Designing a minibinder against KRR-R motif-containing protein 1

The surface this binder covers is a β-sheet on KRR-R motif-containing protein 1 from Rosoideae: an exposed edge strand, the sheet face beside it, and a positively charged patch on a nearby helix. Structures and binding outcomes alike are computed here, not measured.

Target sequence: MEICGRYQSDKPGGGTYEFTSFTTYFAEYQLPKLSDSFSMVESALAEHGITYKLDLVKRYMIVITNERTKDPDMIHRARELIRLLSKTDVSPSMAIEILNGNLHHDFIKTGHQDGGLSKIHGISDERFAKRRNRFVKNLKGNSVTAAGTSLVHVKVVRKIVERCFVDNVNPAAVVKSLN

Starting binder, 94 residues: MKLKMEIKGFYIVKDKDKIKEKKPTIKIELEELKDDPDKIKGIIEGDDFIKEFIMNEKDGKEEFLEKVNEVIKEILKIKGIKEIEEIGYEIKLL

Here is the predicted structure of the unmutated complex.
């Protein structure tokens, strides 16, 4: 059985076989970007022992740990990479710089997912949708991504998001108060 | 030969503009087919379903995960959930 390799015939040490995977789905408009960048993303992830799969028909990406994974934290960074590629307009080059630690980023969960601001602070679905639309008109989704070369600026963006979504403050008022 | 796996997983779904996270426990048994040594039968069992799938003996992790993901999508569709945002698995051989 290829998924198990040949380890079941050599279990005198009794090791447990484990791997971790994350799958994200993306909208059709992302197809050109992801198709054109496949080799670049695959190579960047392979440097960290992470297997990358892109399916252009069913429109998903998978990242999987393999035997070359050296840093157990890297699968979680790879998870963030495919989230950025699938949910935002961040370029593949920028997403890889974030993966490698060359850019600061903050993936701010605003919705009711585990660790999301609306779940943590008990914000109703109706209020979340209204505040999201006020933050950026016609914004969809349950997260906001901040990225940049300045950690201070990335943290400022998080504060703005928190003020708008949790404290129900108008974005223009928050930006004005920072000056 | 049989292999038993436990998957601690989650899926984040979009149901009527709501984002929900679900954390099922999933058990999978893989067994070589007696009639066809090039094929593996998989039995996947969750909290309220049991499904079977077939994969090739040469298939790896990618093909396995694709099969598991397709079963999960079918189960969620039956429950009226049409959109999946993310699926994560921690897979442990038992």
């Amino acid at each position: 059985m290829e998924i198990c390799g040949r380890y079941q015939s050599d279990k005198p040490g009794g090791g447990t076989y484990e791997f971790t995977s994350f799958t994200t789905y993306f909208a059709e408009y992302q197809l050109p970007k992801l198709s054109d960048s496949f080799s670049m993303v695959e190579s960047a992830l392979a440097e960290h022992g992470i297997t990358y799969k892109l399916d252009l028909v069913k429109r998903y990406m998978i990242v999987i740990t393999n035997e070359r994974t050296k840093d157990p934290d890297m699968i979680h960074r790879a998870r963030e990479l495919i989230r950025l590629l699938s949910k935002t307009d961040v370029s593949p080059s920028m997403a890889i710089e974030i993966l490698n630690g060359n850019l600061h980023h903050d993936f701010i969960k605003t919705g009711h997912q585990d660790g999301g601001l609306s779940k943590i602070h008990g914000i109703s679905d109706e209020r979340f949708a209204k505040r999201r639309n006020r933050f950026v008109k016609n914004l969809k989704g349950n997260s906001v991504t901040a990225a940049g070369t300045s950690l201070v600026h990335v943290k400022v963006v998080r504060k703005i998001v928190e003020r708008c979504f949790v404290d129900n403050v108008n974005p223009a008022a928050v930006v004005k108060s920072l000056n | 030969m049989k292999l038993k796996m436990e998957i601690k997983g989650f899926y984040i779904v979009k149901d009527k503009d709501k984002i929900k996270e679900k954390k099922p426990t999933i058990k999978i048994e893989l067994e070589e087919l007696k009639d066809d040594p090039d094929k593996i039968k998989g039995i996947i069992e969750g909290d309220d379903f049991i499904k079977e799938f077939i994969m090739n003996e040469k298939d790896g992790k990618e093909e396995f995960l694709e099969k598991v993901n397709e079963v999960i999508k079918e189960i969620l569709k039956i429950k009226g959930i049409k959109e999946i945002e993310e699926i994560g698995y921690e897979i442990k051989l038992l």

The binder's last strand pairs backbone to backbone with the target's edge, from Y17 to Y25. Its first helix lies across target F19, I64 and Y60, while binder E86 forms salt bridges with target R79 and R83. Each design makes substitutions in the baseline, the best binder so far.

Our model suggests that E21N/E57F does not affect recognition of the target. Binder position 21 makes no stable contact either way. At binder position 57, a backbone hydrogen bond to target E2 gives way to a glancing contact with M1, so that bond appears dispensable.

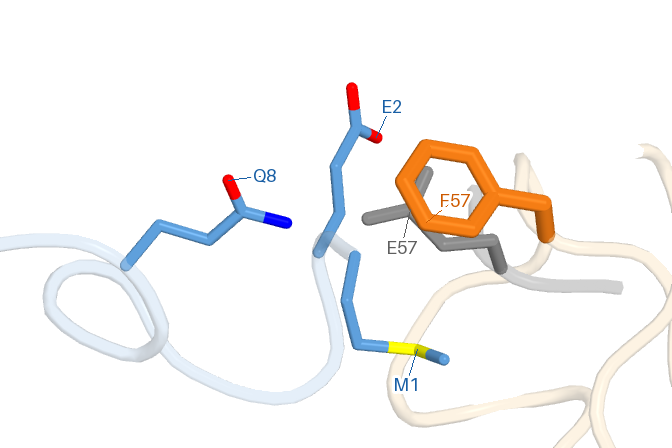
E57F near target M1, E2 and Q8, with the old side chain gray, the new one orange and target residues blue. Each close-up shows one of several predicted models, with close polar atoms joined by dashes; a bond that most other predictions lack is treated as absent in the text.

The E86D/K92I variant's affinity is predicted to sink far below the baseline. Binder D86, though shorter, still pairs with target R79 and R83 and hydrogen-bonds to T24. Binder K92 packs against target T16 and E18, whereas isoleucine only grazes T16 and Y17. Losing a long, positive side chain beside a glutamate may matter, but the two effects cannot be separated.

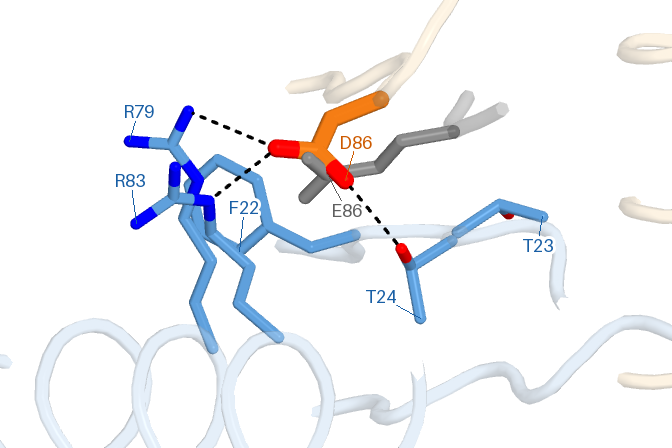
E86D with target F22, T23, T24, R79 and R83.

With K18G/D59W, the modelled association seems to hold. Binder position 18 has no lasting contact before or after, and position 59 moves its backbone hydrogen bond from target I3 to G5. Several binder residues lose their packing on target I3 and C4 while contacts form elsewhere, suggesting an adaptable region. The starting binder remains the baseline.

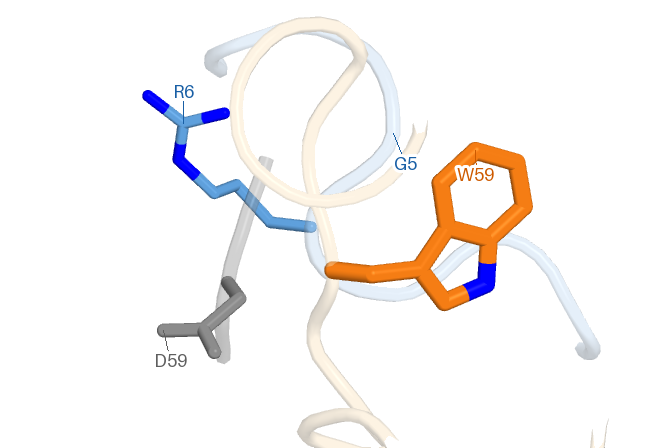
D59W with target G5 and R6.

With K61Q/L65V, affinity is expected to increase. Both positions lie in the binder's first helix. Glutamine gives up lysine's contacts with target Y17 but keeps the packing on F19 and I64 and the hydrogen bond to the T65 backbone. Valine retains leucine's contacts with target F19, S21 and I64 and adds I62 as the binder shifts. A neutral amide and a compact hydrophobe may seat the helix better on this largely nonpolar patch. The pair becomes the baseline.

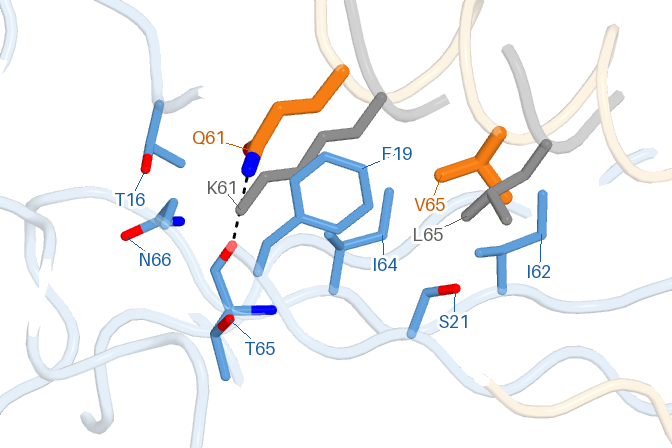
K61Q and L65V with target T16, F19, S21, I62, I64, T65 and N66.

N69D/I91K greatly weakens predicted binding. Binder position 69 still hydrogen-bonds to target T23, and position 91 keeps its backbone pairing and packing with F19, adding I3. However, the binder moves, and its K73 leaves target Y25. Both substitutions bring charge into the interface, where shedding water may be costly.

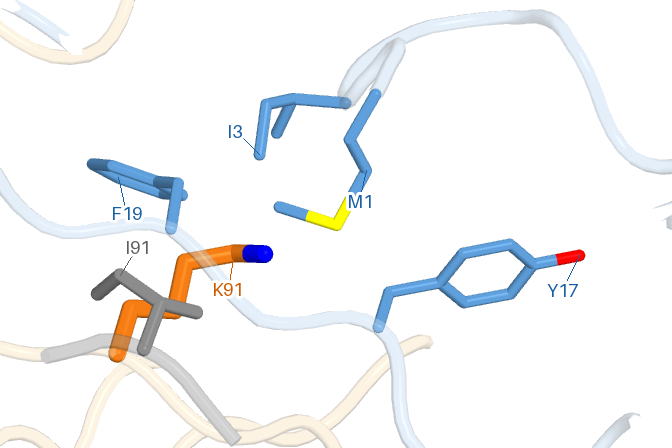
I91K with target M1, I3, Y17 and F19.

Our model suggests that K18H/E62R leaves recognition unchanged. Binder position 18 only brushes target D114 in either form. In the binder helix, R62 keeps the glutamate's packing on target T51 and also reaches K53, so this position seems to accept either charge.

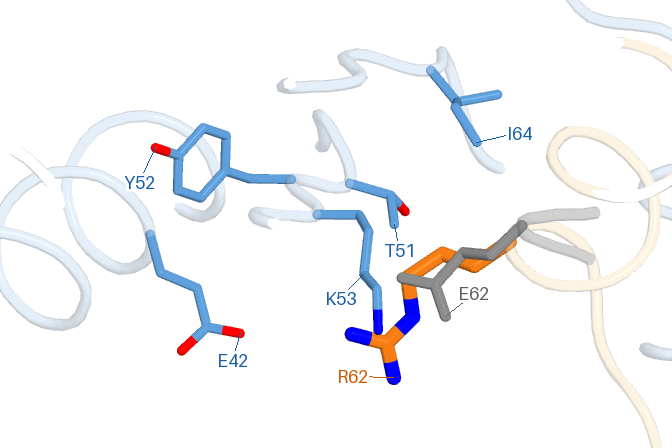
E62R with target E42, T51, Y52, K53 and I64.

The E85L/G88T variant's computed affinity falls far below the baseline. In the binder's pairing strand, L85 keeps the backbone bond to target Y25 but loses the salt bridge to K87. T88 presses on target F22, which glycine hardly touches. The binder shifts, and its F10 loses target F22 and R79. Crowding at position 88 is one possible cause, though it is not tested alone.

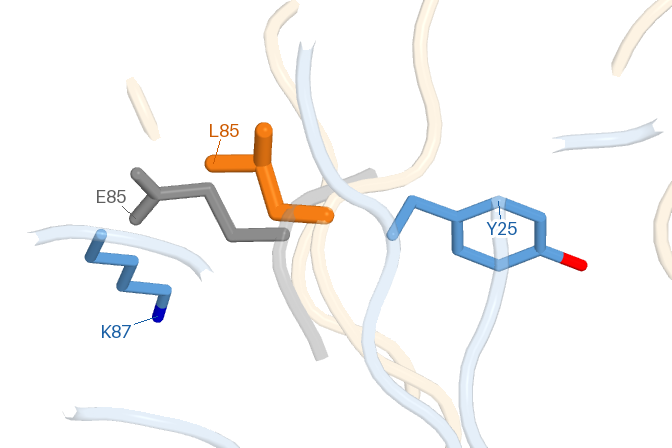
E85L with target Y25 and K87.

With E85K/K92P, the modelled association deteriorates sharply. No reliable bound arrangement emerges, so there are no new contacts to compare. Lysine would put a positive charge where binder E85 pairs with target K87. Proline, replacing a lysine that now just skims target E18, lacks a backbone NH and could distort the pairing strand.

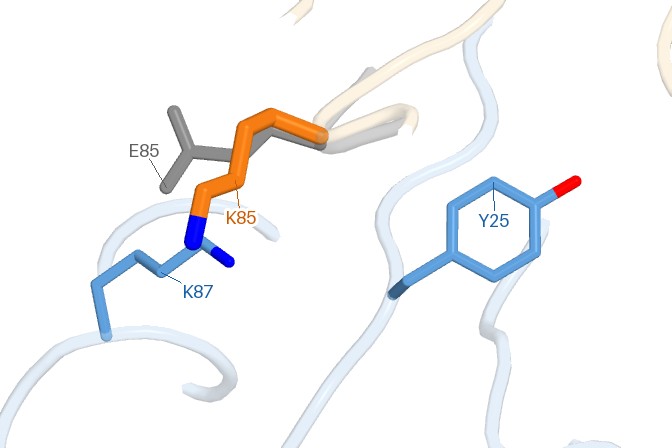
E85K laid onto the baseline's pose, with target Y25 and K87.

With F64L/Y89F, affinity is expected to stay put. Binder L64 packs on target F19 as phenylalanine does, and binder F89 preserves the backbone bond to S21. Despite a shift in position, neither the ring at 64 nor the hydroxyl at 89 appears essential.

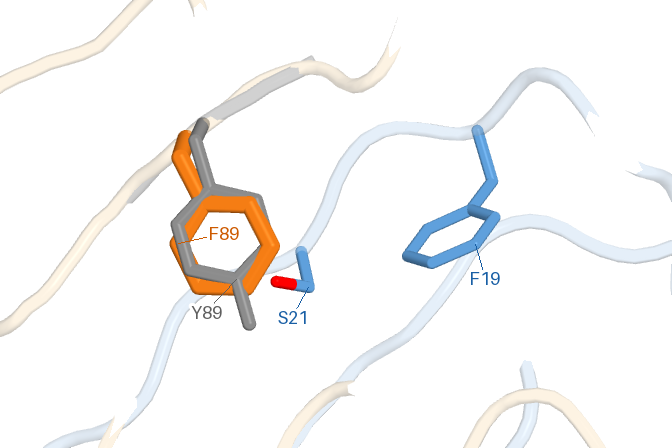
Y89F with target F19 and S21.

N69A/K92R severely weakens predicted binding. Alanine cannot make binder N69's hydrogen bond to target T23 and only grazes Y25. Binder R92 keeps the positive charge and packs on target E18, and the binder shifts. The lost hydrogen bond is a plausible cause, but the earlier D69 design keeps it and also fares badly, as does every design altering K92.

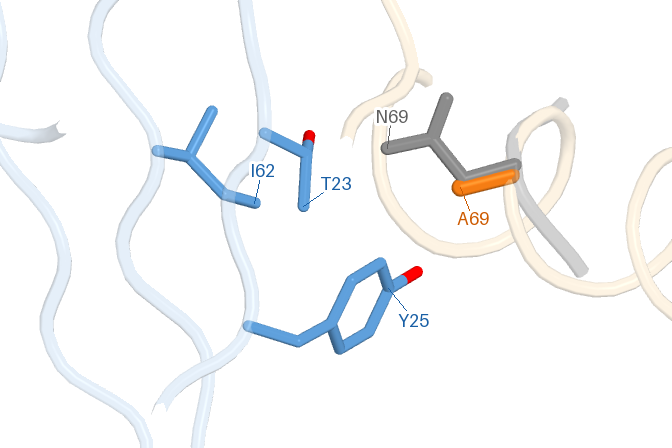
N69A with target T23, Y25 and I62.

Our model suggests that F64Y/I87Q hinders recognition. Binder Y64 still packs on target F19. Binder Q87 keeps the backbone pairing with target T23 but replaces isoleucine's packing on Y25 with a hydrogen bond, and binder K73 loses that ring too. Target Y25 may prefer nonpolar cover, although the new hydroxyl at 64 could also contribute.

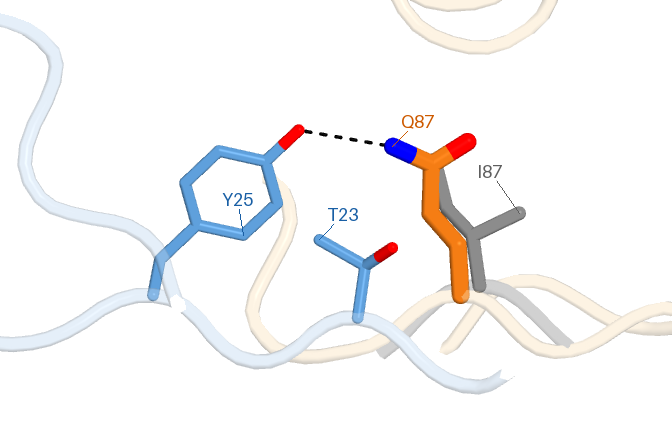
I87Q with target T23 and Y25.

The K73P/I84M variant's affinity is predicted to drop below the baseline. In a binder loop, M84 packs on target Y25 as isoleucine does. Binder P73 loses lysine's contact with that ring, and proline can also disrupt a helix, making it the likelier cause.

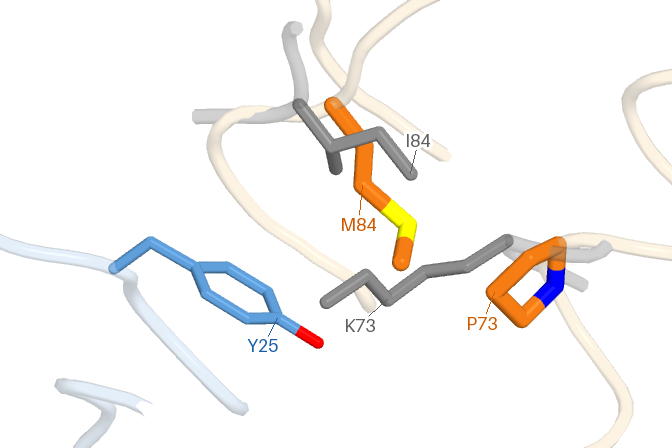
I84M and K73P with target Y25.

With E85F/I91T, the modelled association seems to improve. Binder F85 keeps the backbone bond to target Y25 but gives up the salt bridge to K87, which is therefore not required. Binder T91 retains isoleucine's pairing and packing with target F19 and adds hydrogen bonds to the backbone of Y17 and F19. Threonine is β-branched and suits a strand, and its hydroxyl may satisfy exposed backbone groups without the charge of the earlier lysine. Both substitutions join the baseline.

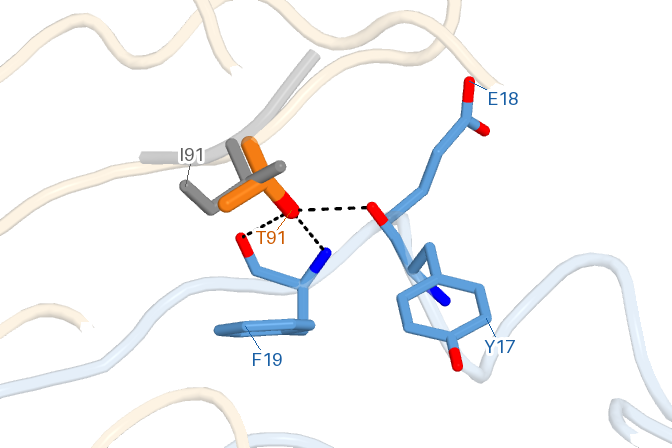
I91T with target Y17, E18 and F19.

With L30Y/E66W, affinity is expected to decrease steeply. Binder position 30 moves its packing from target Y17 to P12. Binder W66 packs on target K58 and Y60, but loses glutamate's salt bridge to K53 and hydrogen bond to Y60. Those polar bonds may outweigh the relief of removing a negative charge near target D55. Binder K73 and I87 also come off target Y25.

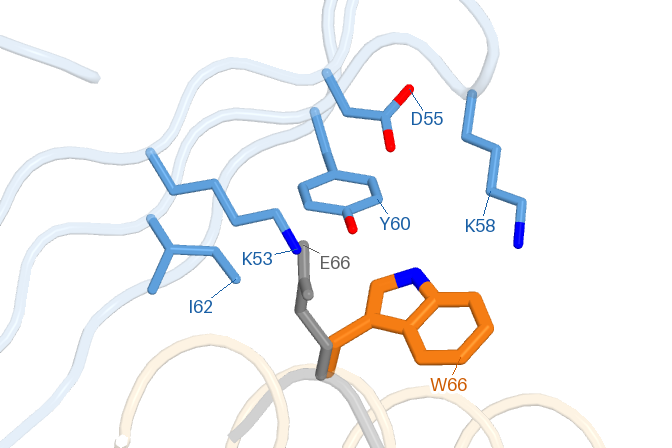
E66W with target K53, D55, K58, Y60 and I62.

I26L/E57K has no appreciable effect on predicted binding. Neither the binder's strand position 26 nor its loop position 57 now holds a stable target contact, before or after substitution, which probably explains why even a charge reversal is tolerated.

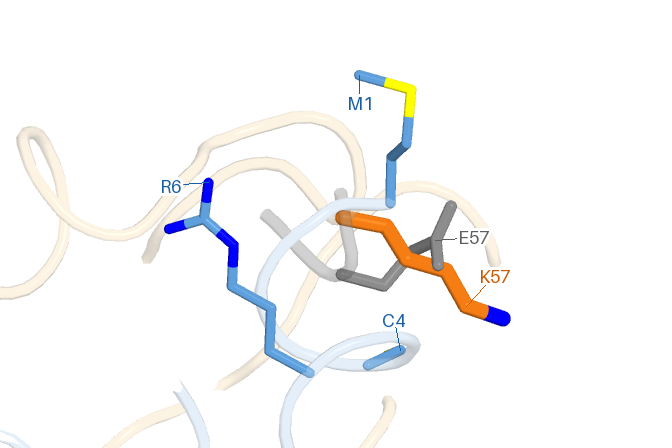
E57K with target M1, C4 and R6.

Our model suggests that E90W/L93F hinders recognition. Binder W90 packs on target T20, which glutamate scarcely reaches. At the binder's C-terminus, F93 keeps target Y17 and gains Q8, but loses leucine's packing and backbone hydrogen bond with E18. The larger rings may unsettle the end of the paired strand.

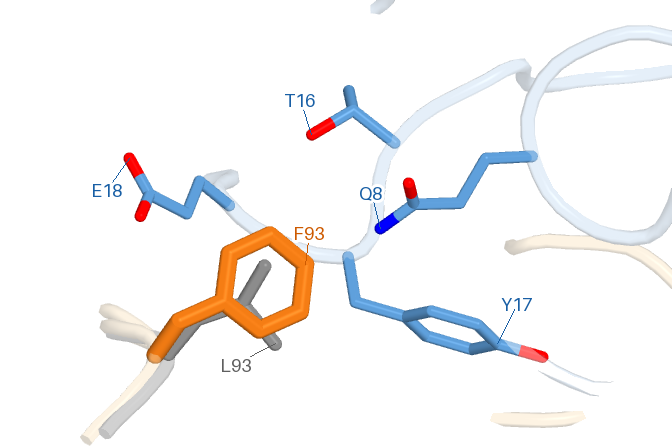
L93F with target Q8, T16, Y17 and E18.

The best design overall carries K61Q/L65V/E85F/I91T. Its modelled interface is confident, and it is predicted to bind far better than the starting binder.

Final sequence: MKLKMEIKGFYIVKDKDKIKEKKPTIKIELEELKDDPDKIKGIIEGDDFIKEFIMNEKDGQEEFVEKVNEVIKEILKIKGIKEIFEIGYETKLL

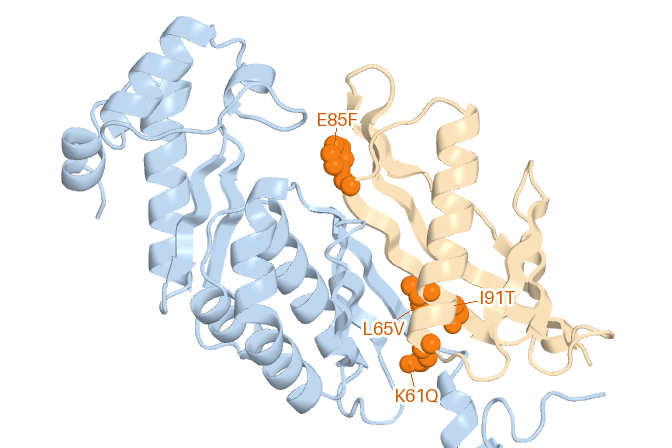
The final complex, with the target pale blue, the binder pale orange and side chains that differ from the start as orange spheres.

The predictions favor a binder strand that pairs along the target's edge from F19 to Y25, with threonine at binder position 91 to reach the target backbone and leucine at 93 against Y17 and E18. In the binder helix, they favor neutral Q61, compact V65 and a hydrophobe at 64 over the target patch around F19, I62 and I64. They also favor covering target Y25 with binder K73, I84 and I87, and keeping the polar pairings of binder N69 with target T23, binder E66 with target K53 and Y60, and binder E86 with target R79 and R83. Binder position 85 can be aromatic and needs no salt bridge, while 18, 57 and 62 appear permissive.

The predictions argue against proline in the binder's helix or pairing strand, new charges at 69 or 91, added bulk at 66, 88 or the strand's end, and replacing K92. Because every substitution comes with a partner, these preferences for single positions remain inferences.